# Reshaping a nanobody against a DUF2461 protein

The starting design is a 122-residue nanobody directed at a DUF2461 domain-containing protein from a Rhodothermales bacterium. Nothing here is measured in a lab: every structure and outcome is a computed prediction.

Target: MRINPETIAFITDLAANNDRDWFAAHRSRYDEALENVKAFGESLVSRMNRADDIERHRHYRIYRDVRFSKDKTPYNPRFGISLMRRKPHLRGSYFVDIEPAQTRVVVGFWGPNSADLALIRDHIDHEGDRFREVVENPELKLVYDRLSGDALKTAPRGYRQDHPHIDLLRHKQFLFRTSFTPAETLAPAFLEDLVFALSAIRPFFDHMSDVLAHDENGVRLY

Starting design: QVQLVESGGGVVQAGGSLRLSCAASGSPHRFYVMAWYRQAPGNVRRLVAAITRSFSRTNYEDSVRGRFTISRDNAENTVSLQMNSLKPEDTAIYYCNVVTFNPETLRKLDSWGQGTQVTVSS

In silico complex, binder last:
Amino acid sequence: MRINPETIAFITDLAANNDRDWFAAHRSRYDEALENVKAFGESLVSRMNRADDIERHRHYRIYRDVRFSKDKTPYNPRFGISLMRRKPHLRGSYFVDIEPAQTRVVVGFWGPNSADLALIRDHIDHEGDRFREVVENPELKLVYDRLSGDALKTAPRGYRQDHPHIDLLRHKQFLFRTSFTPAETLAPAFLEDLVFALSAIRPFFDHMSDVLAHDENGVRLY
Amino acid sequence: QVQLVESGGGVVQAGGSLRLSCAASGSPHRFYVMAWYRQAPGNVRRLVAAITRSFSRTNYEDSVRGRFTISRDNAENTVSLQMNSLKPEDTAIYYCNVVTFNPETLRKLDSWGQGTQVTVSS
């Protein structure tokens, strides 16, 4: 299973002709490109589930909500796929965004709820060297850029500004990012190469799943 | 079994250049990561440079960035390290490292070369 050249050509042309009349005139190209991406998404989930447990996946909408945007283009010239692991035991999500100029990959935790974030921060407070070892692992750096995501500008409430791991404690999101070129996206090996990239985050996902499986006293929840 | 054939080490004057090469074979699976590590006397083995099969991604130790260039040939499964503007502190045993990935089991396997000596004279 592969991404068809016509799929990339469609989103490339959509980016250059981002209006409703053009889209209506090229609707059959969109339908074929979406069918290709959906078939690829099915293959991706099947491959990942040889060693993971993806509960569901989602294809993002092509339509933009432009009501309050300065950019009034009506379409997102990209195909996004998210993969969600089976909660509560498996935590973390994968996002794959096929764009004209790249395929972006983002993995991690976009918005832990307040209870989950408190558990993560408690873990960083008490075992911050271990957490840092996981997120700064050299093998992880071979695939992904350094840990990113939205963070507070100052210490979270209840933590000192001079905490040895204050940089980690400020995080509200815990994300890792990488990308493929268009040539790599179109290559026959792309599905296998993408599975390799997604599998590379597993030590972090396992670590976080374990952190989130215990309460503040270390008692296992499930 | 993965076979790694390293070449290109030796003795060179400071400011000079060397090119290391490593040819990998003997796996039915793709070599997803190819890398060079080095170990100076009394120190731990440390990453020098790595290159992935895809993602258009290279990674360099800060002290070699701009001086060393890693490249790979996926058809020949060969990784090379071009080392320019060599300094005495680059003196070490350089090890080739490759990572294979079994797409059926999703398992990785690291394999290491025997190492090649690089000595930079002042």
């Amino acid at each position: 299973m592969r991404i068809n050249p016509e799929t990339i050509a469609f989103i490339t042309d959509l980016a250059a002709n981002n209006d409703r009349d053009w889209f209506a005139a090229h609707r059959s190209r969109y339908d074929e490109a979406l069918e290709n991406v959906k078939a690829f998404g099915e293959s991706l989930v099947s491959r990942m589930n040889r060693a993971d447990d993806i509960e569901r996946h989602r294809h993002y909408r092509i339509y933009r909500d432009v009501r309050f945007s300065k950019d009034k283009t009506p379409y997102n010239p990209r195909f996004g796929i998210s993969l969600m692991r089976r909660k509560p035991h498996l935590r973390g999500s994968y996002f794959v965004d096929i764009e004209p100029a790249q395929t972006r990959v983002v993995v991690g935790f976009w918005g832990p709820n307040s209870a989950d974030l408190a558990l993560i921060r408690d873990h960083i407070d008490h075992e911050g060297d271990r957490f840092r070892e996981v997120v700064e692992n050299p093998e992880l750096k071979l695939v992904y850029d350094r840990l990113s995501g939205d963070a507070l500008k100052t210490a979270p409430r209840g933590y000192r500004q001079d905490h040895p791991h204050i940089d980690l404690l400020r995080h509200k999101q815990f994300l890792f990012r990488t990308s493929f070129t268009p040539a790599e996206t179109l290559a026959p090996a792309f599905l296998e190469d993408l599975v390799f990239a997604l599998s590379a985050i597993r030590p972090f996902f396992d670590h976080m799943s374990d952190v989130l499986a215990h309460d503040e006293n270390g008692v296992r929840l499930y | 079994q993965v076979q790694l054939v390293e070449s290109g080490g030796g003795v060179v004057q400071a400011g000079g250049s060397l090119r290391l090469s490593c040819a990998a074979s003997g796996s039915p699976h793709r070599f997803y990561v190819m890398a060079w590590y080095r170990q100076a006397p009394g120190n731990v083995r440390r990453l020098v440079a790595a290159i992935t099969r895809s993602f258009s991604r290279t990674n360099y130790e800060d002290s070699v960035r701009g001086r060393f260039t890693i490249s790979r040939d996926n058809a020949e499964n060969t990784v090379s390290l071009q080392m320019n503007s060599l300094k005495p502190e680059d003196t070490a045993i350089y090890y080739c490292n490759v990572v294979t990935f079994n797409p059926e089991t999703l398992r990785k396997l690291d394999s290491w070369g025997q190492g090649t000596q690089v000595t930079v004279s002042s």

Numbering runs sequentially along each chain, without an antibody scheme. The binder sits across a hydrophobic patch on the target's helices, with its Tyr32, Val33, Phe55, Phe101 and Lys108 around target Phe196. At the rim, binder Arg30, Arg53, Arg57 and Glu104 form salt bridges with target Glu192, Asp193, Asp145 and Arg50, respectively.

Each design is built on and compared with the incumbent, the best so far.

## Ser56Val and Pro103Asp

Once valine is put in place of Ser56 and aspartate in place of Pro103, the predicted interaction is severely undermined. Ser56 had a backbone hydrogen bond to target Glu184, and Pro103 rested against target Glu192. Aspartate may repel that glutamate, but no reliable pose emerges to check this. The starting design stays.

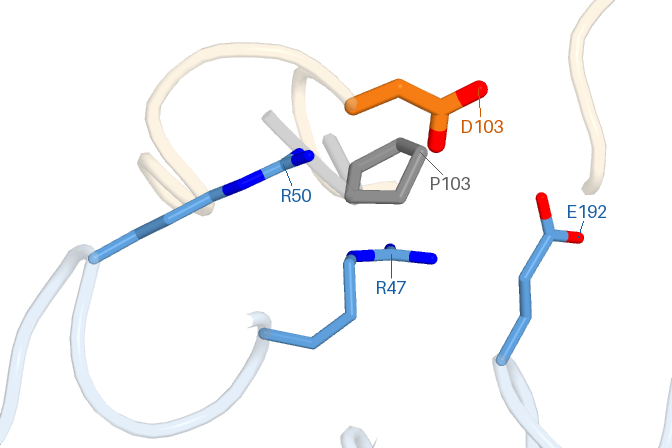
Aspartate in place of Pro103 near target Arg47, Arg50 and Glu192, with the old side chain gray, the new orange and target residues blue. Throughout, dashed lines are the polar contacts of just the one model drawn; some don't hold up in repeat predictions, and the text doesn't count them.

## Arg53Val and Phe55Glu

With valine in place of Arg53 and glutamate in place of Phe55, the modelled binder appears to bind about as tightly. CDR2 gives up its salt bridge to target Asp193 and the ring's hydrophobic contacts. Binder Arg30 switches from target Glu192 to Asp193, perhaps compensating. Neither replacement is kept.

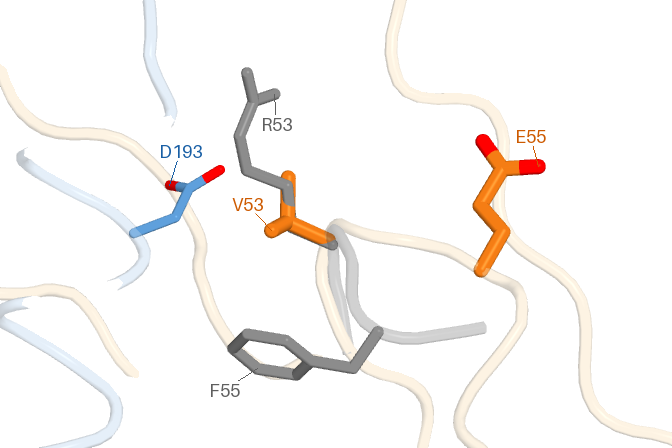
Valine in place of Arg53 and glutamate in place of Phe55, superimposed, with target Asp193.

## Tyr32Leu and Phe55Leu

Leucine in place of both Tyr32 and Phe55 is a large predicted loss for binding, so the incumbent stands. Tyr32, in CDR1, lay against target Phe196 and hydrogen-bonded to Asp193; the variant cannot be placed with confidence. Since the previous design tolerates losing Phe55, suspicion falls on Leu32.

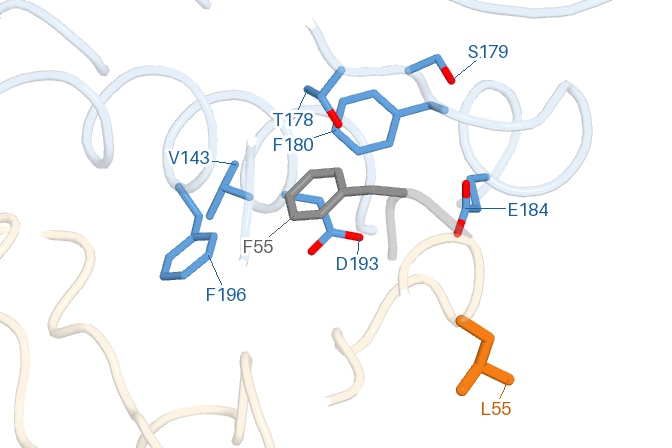
Leucine in place of Phe55, superimposed, with target Val143, Phe180 and Phe196.

## Thr52Met and Arg57Phe

Once methionine is introduced in place of Thr52 and phenylalanine in place of Arg57, the computed interaction strengthens. Thr52 only grazed target Leu142, whereas Met52 rests on Val143. Phe57 surrenders arginine's salt bridge and hydrogen bonds but lies along the target from Leu142 to Asp145. Nonpolar side chains seem to suit this largely hydrophobic stretch, though their shares cannot be separated. Both carry forward.

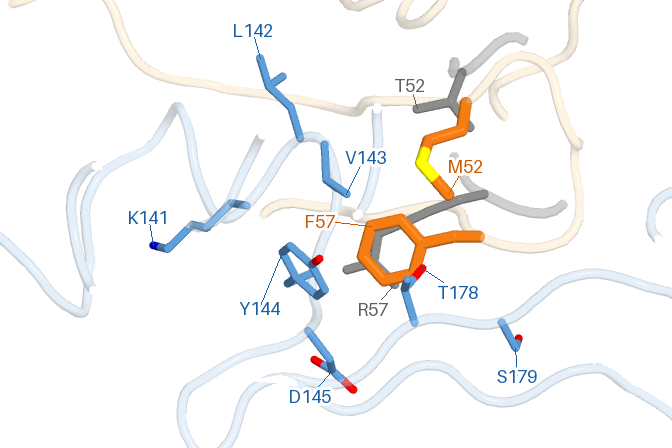
Methionine in place of Thr52 and phenylalanine in place of Arg57, with target Lys141 through Asp145.

## Phe55Thr and Asp110His

The variant with threonine in place of Phe55 and histidine in place of Asp110 is expected to bind more avidly than the incumbent. Thr55 retains the backbone hydrogen bond to target Glu184. In CDR3, Asp110 sat near target Glu139; histidine touches and hydrogen-bonds to that acid, plausibly turning repulsion into attraction. Both are kept.

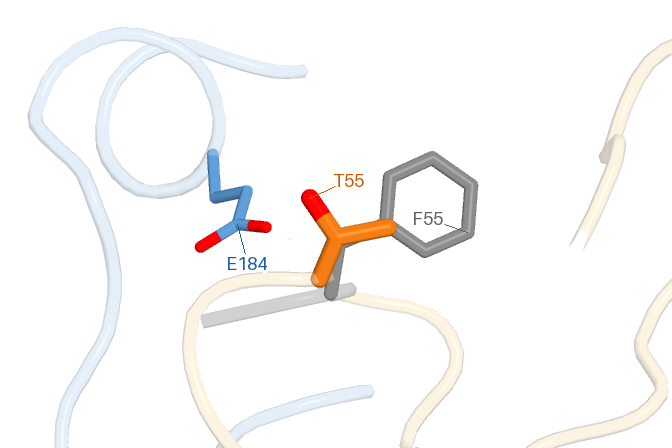
Threonine in place of Phe55, with target Glu184.

## Phe57Glu and Val99Asn

Once glutamate stands in place of Phe57 and asparagine in place of Val99, the modelled interaction is badly undermined. The pose changes: Glu57 merely brushes target Lys141, and Asn99 loses valine's contact with target Phe196. Polar groups probably cover these hydrophobic surfaces poorly. Both are discarded.

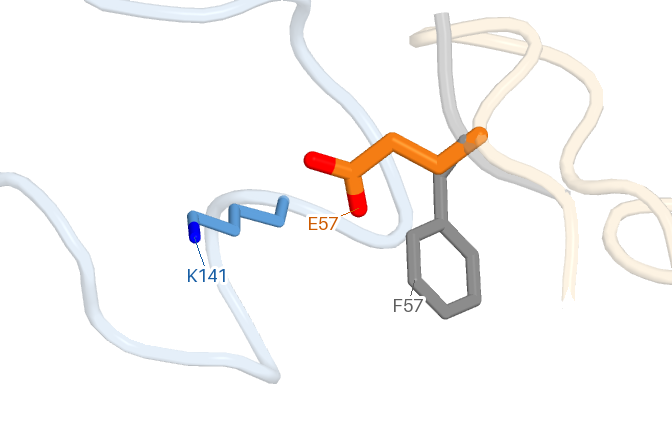
Glutamate in place of Phe57, superimposed, with target Lys141.

## Ser54His and Leu106Arg

With histidine in place of Ser54 and arginine in place of Leu106, the binder is predicted to bind far less tightly. His54 meets target Asp193, abandoning serine's hydrogen bond to Glu184. Leu106, in CDR3, nestled among target Met48, Ala51 and Val195, a nonpolar site that arginine hardly engages, perhaps because burying charge is costly. The incumbent stays.

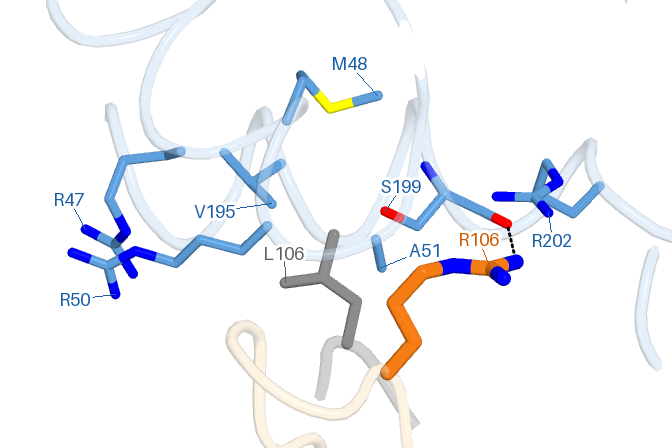
Arginine in place of Leu106, with target Met48, Ala51, Val195 and Ser199.

## Arg30Lys and Val99Ile

Lysine in place of Arg30, with isoleucine in place of Val99, is a computed loss for binding. Lys30 gains a salt bridge to target Glu192, and Ile99 reaches target Leu142 as well as Phe196. These contacts do not explain the decline. Neither replacement is retained.

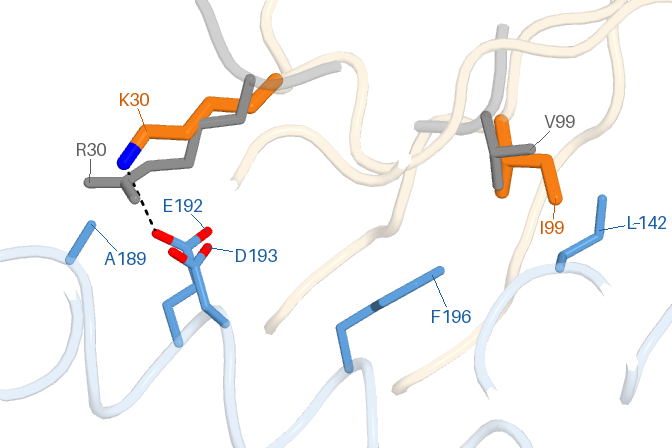
Lysine in place of Arg30 and isoleucine in place of Val99, with target Leu142, Glu192 and Phe196.

## Tyr32Arg and Ala50Ile

Once arginine is introduced in place of Tyr32 and isoleucine in place of Ala50, the predicted interaction weakens sharply. Arg32 keeps contact with target Phe196 and pairs with Glu192 and Asp193, but binder Arg53 loses its own bridge to Asp193. Ile50 meets target Leu142 as alanine did, possibly with too much bulk. Both are dropped.

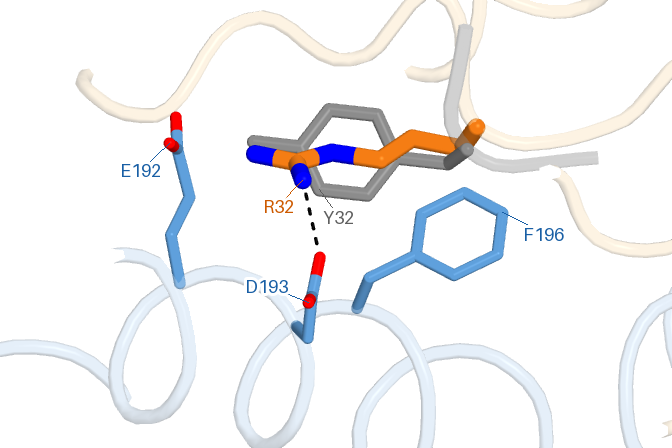
Arginine in place of Tyr32, with target Glu192, Asp193 and Phe196.

## Tyr32Glu and Ser54Asp

The variant with glutamate in place of Tyr32 and aspartate in place of Ser54 is expected to bind about as well as the incumbent, which stays. Glu32 lies near target Glu192 and Asp193, and Asp54 near target Glu184. Glu32 preserves tyrosine's packing, and binder Met52 gains target Phe196, which may offset the like charges.

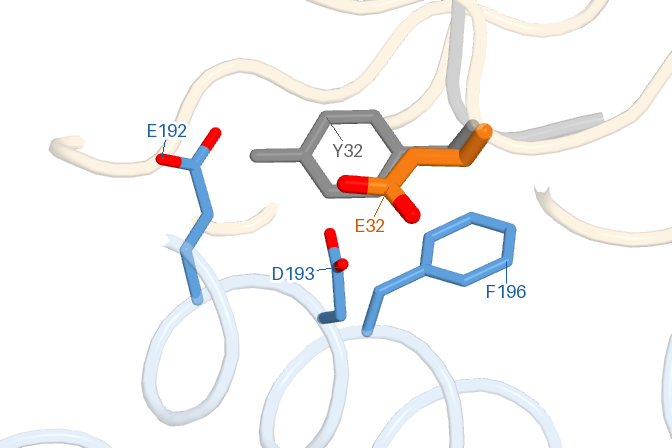
Glutamate in place of Tyr32, with target Glu192, Asp193 and Phe196.

## Val33Met and Ala50Phe

Once methionine is put in place of Val33 and phenylalanine in place of Ala50, the computed interaction is greatly undermined. Both smaller residues sat against target Leu142. In the altered pose, Met33 scarcely reaches it and Phe50 has no stable contact, suggesting there is little room here. Neither carries forward.

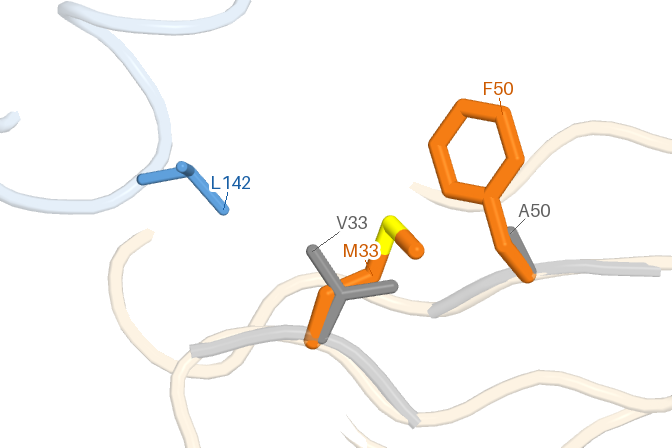
Methionine in place of Val33 and phenylalanine in place of Ala50, superimposed, with target Leu142.

## Pro103Leu and Lys108Tyr

With leucine in place of Pro103 and tyrosine in place of Lys108, the modelled binder appears to bind more tightly. Leu103 keeps the backbone hydrogen bond to target Arg50 and adds contact with Glu192. Tyr108 retains lysine's contacts with target Phe196 and Ala200, adds Glu139 and Leu142, and hydrogen-bonds to the Phe196 backbone. Its ring probably covers the patch more fully. Both join the incumbent.

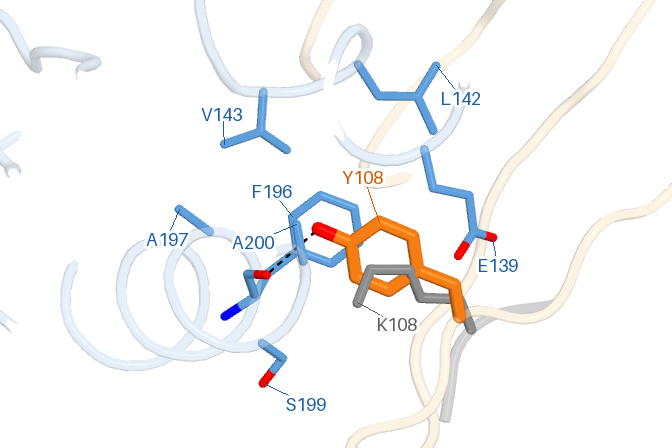
Tyrosine in place of Lys108, with target Glu139, Leu142, Phe196 and Ala200.

## Tyr32Thr and Ser54Gly

Threonine in place of Tyr32, with glycine in place of Ser54, is a heavy predicted loss for binding. Local contacts explain little: position 32 still meets target Phe196, and 54 still skims Glu184. Elsewhere, binder Leu103 and Glu104 lose their bonds to target Arg50, suggesting an indirect effect on CDR3. The incumbent is unchanged.

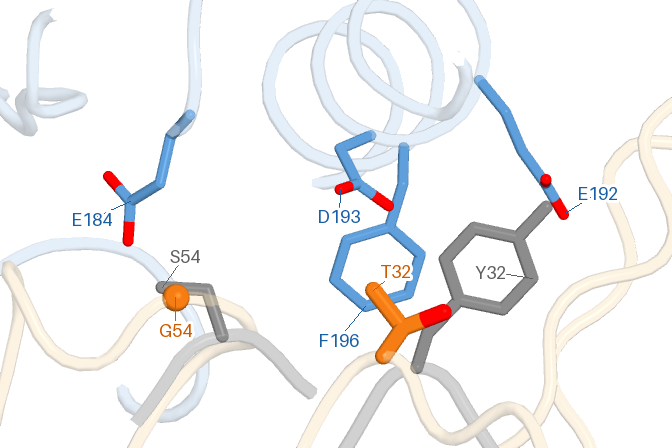
Threonine in place of Tyr32 and glycine in place of Ser54, with target Glu184 and Phe196.

## Ala50Thr and Val99Met

Once threonine is introduced in place of Ala50 and methionine in place of Val99, the modelled interaction weakens greatly. Thr50 adds a hydrogen bond to the target's Leu142 backbone, and Met99 stays on Phe196, but binder Tyr108 loses Leu142. The larger side chains may crowd their neighbours. Both are set aside.

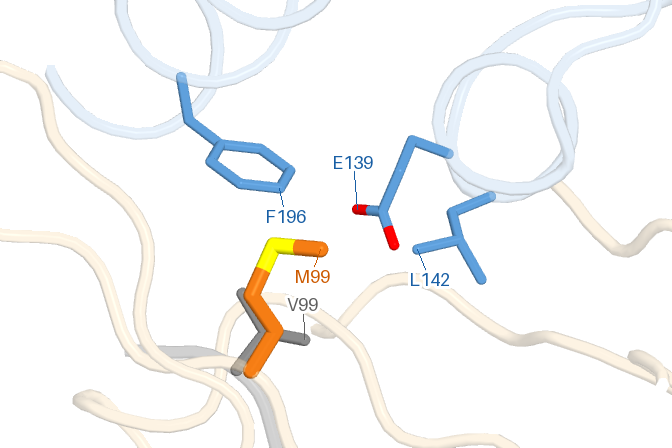
Methionine in place of Val99, with target Glu139, Leu142 and Phe196.

## Val33Ala, Arg53Leu and Ser54Gly

The variant with alanine in place of Val33, leucine in place of Arg53 and glycine in place of Ser54 is expected to bind more avidly than the incumbent. Ala33 still touches target Leu142 and Phe196, while Gly54 remains marginal. Leu53 forfeits arginine's salt bridges, but binder Arg30 takes up target Asp193. Binder Tyr37 and Met52 gain target Pro138 and Phe180, respectively, so smaller residues may allow closer seating. All three are kept.

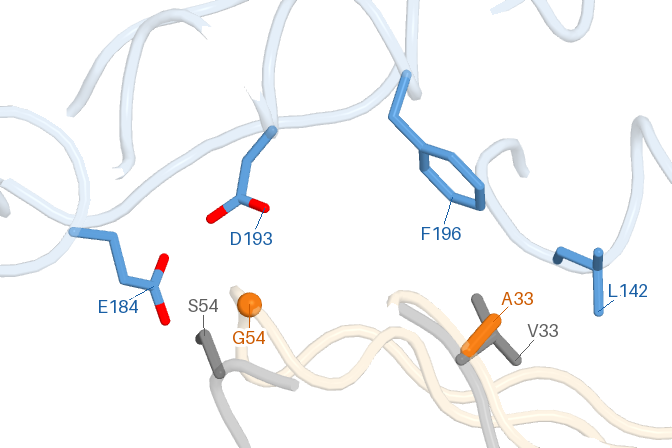
Alanine in place of Val33 and glycine in place of Ser54, with target Leu142, Glu184, Asp193 and Phe196.

## What this target wants

That design is the best overall, with a confidently modelled interface and far better predicted binding than the start.

Final design: QVQLVESGGGVVQAGGSLRLSCAASGSPHRFYAMAWYRQAPGNVRRLVAAIMLGTSFTNYEDSVRGRFTISRDNAENTVSLQMNSLKPEDTAIYYCNVVTFNLETLRYLHSWGQGTQVTVSS

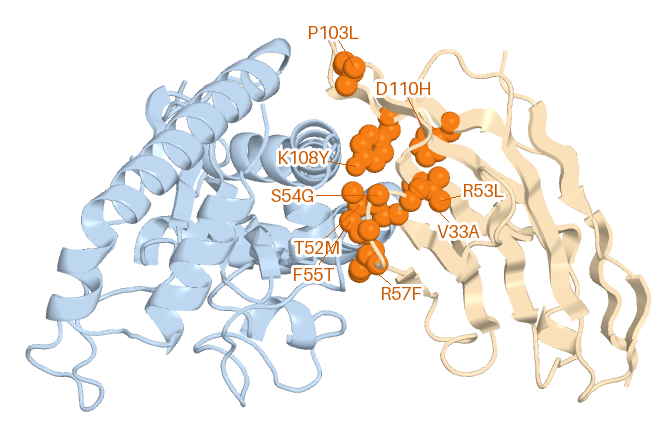
The final complex, with the target pale blue, the binder pale orange and side chains changed from the start as orange spheres.

Because replacements always come in groups, individual preferences are inferences. The predictions favor hydrophobic coverage of target Leu142, Val143 and Phe196: aromatics at binder positions 32, 57, 101 and 108, methionine at 52, and compact Ala33, Ala50 and Val99. Binder Leu106 covers the neighbouring site around target Val195. At the rim, they favor polar partners, with binder His110, Glu104 and Arg30 facing target Glu139, Arg50 and Asp193, respectively. Binder positions 53 to 55 are more forgiving.

The predictions argue against enlarging binder positions 33, 50 or 99, or placing glutamate at 57, asparagine at 99, aspartate at 103 or arginine at 106. They also favor keeping Tyr32, although one design tolerates glutamate there. Overall, a close nonpolar fit appears to matter more than extra salt bridges.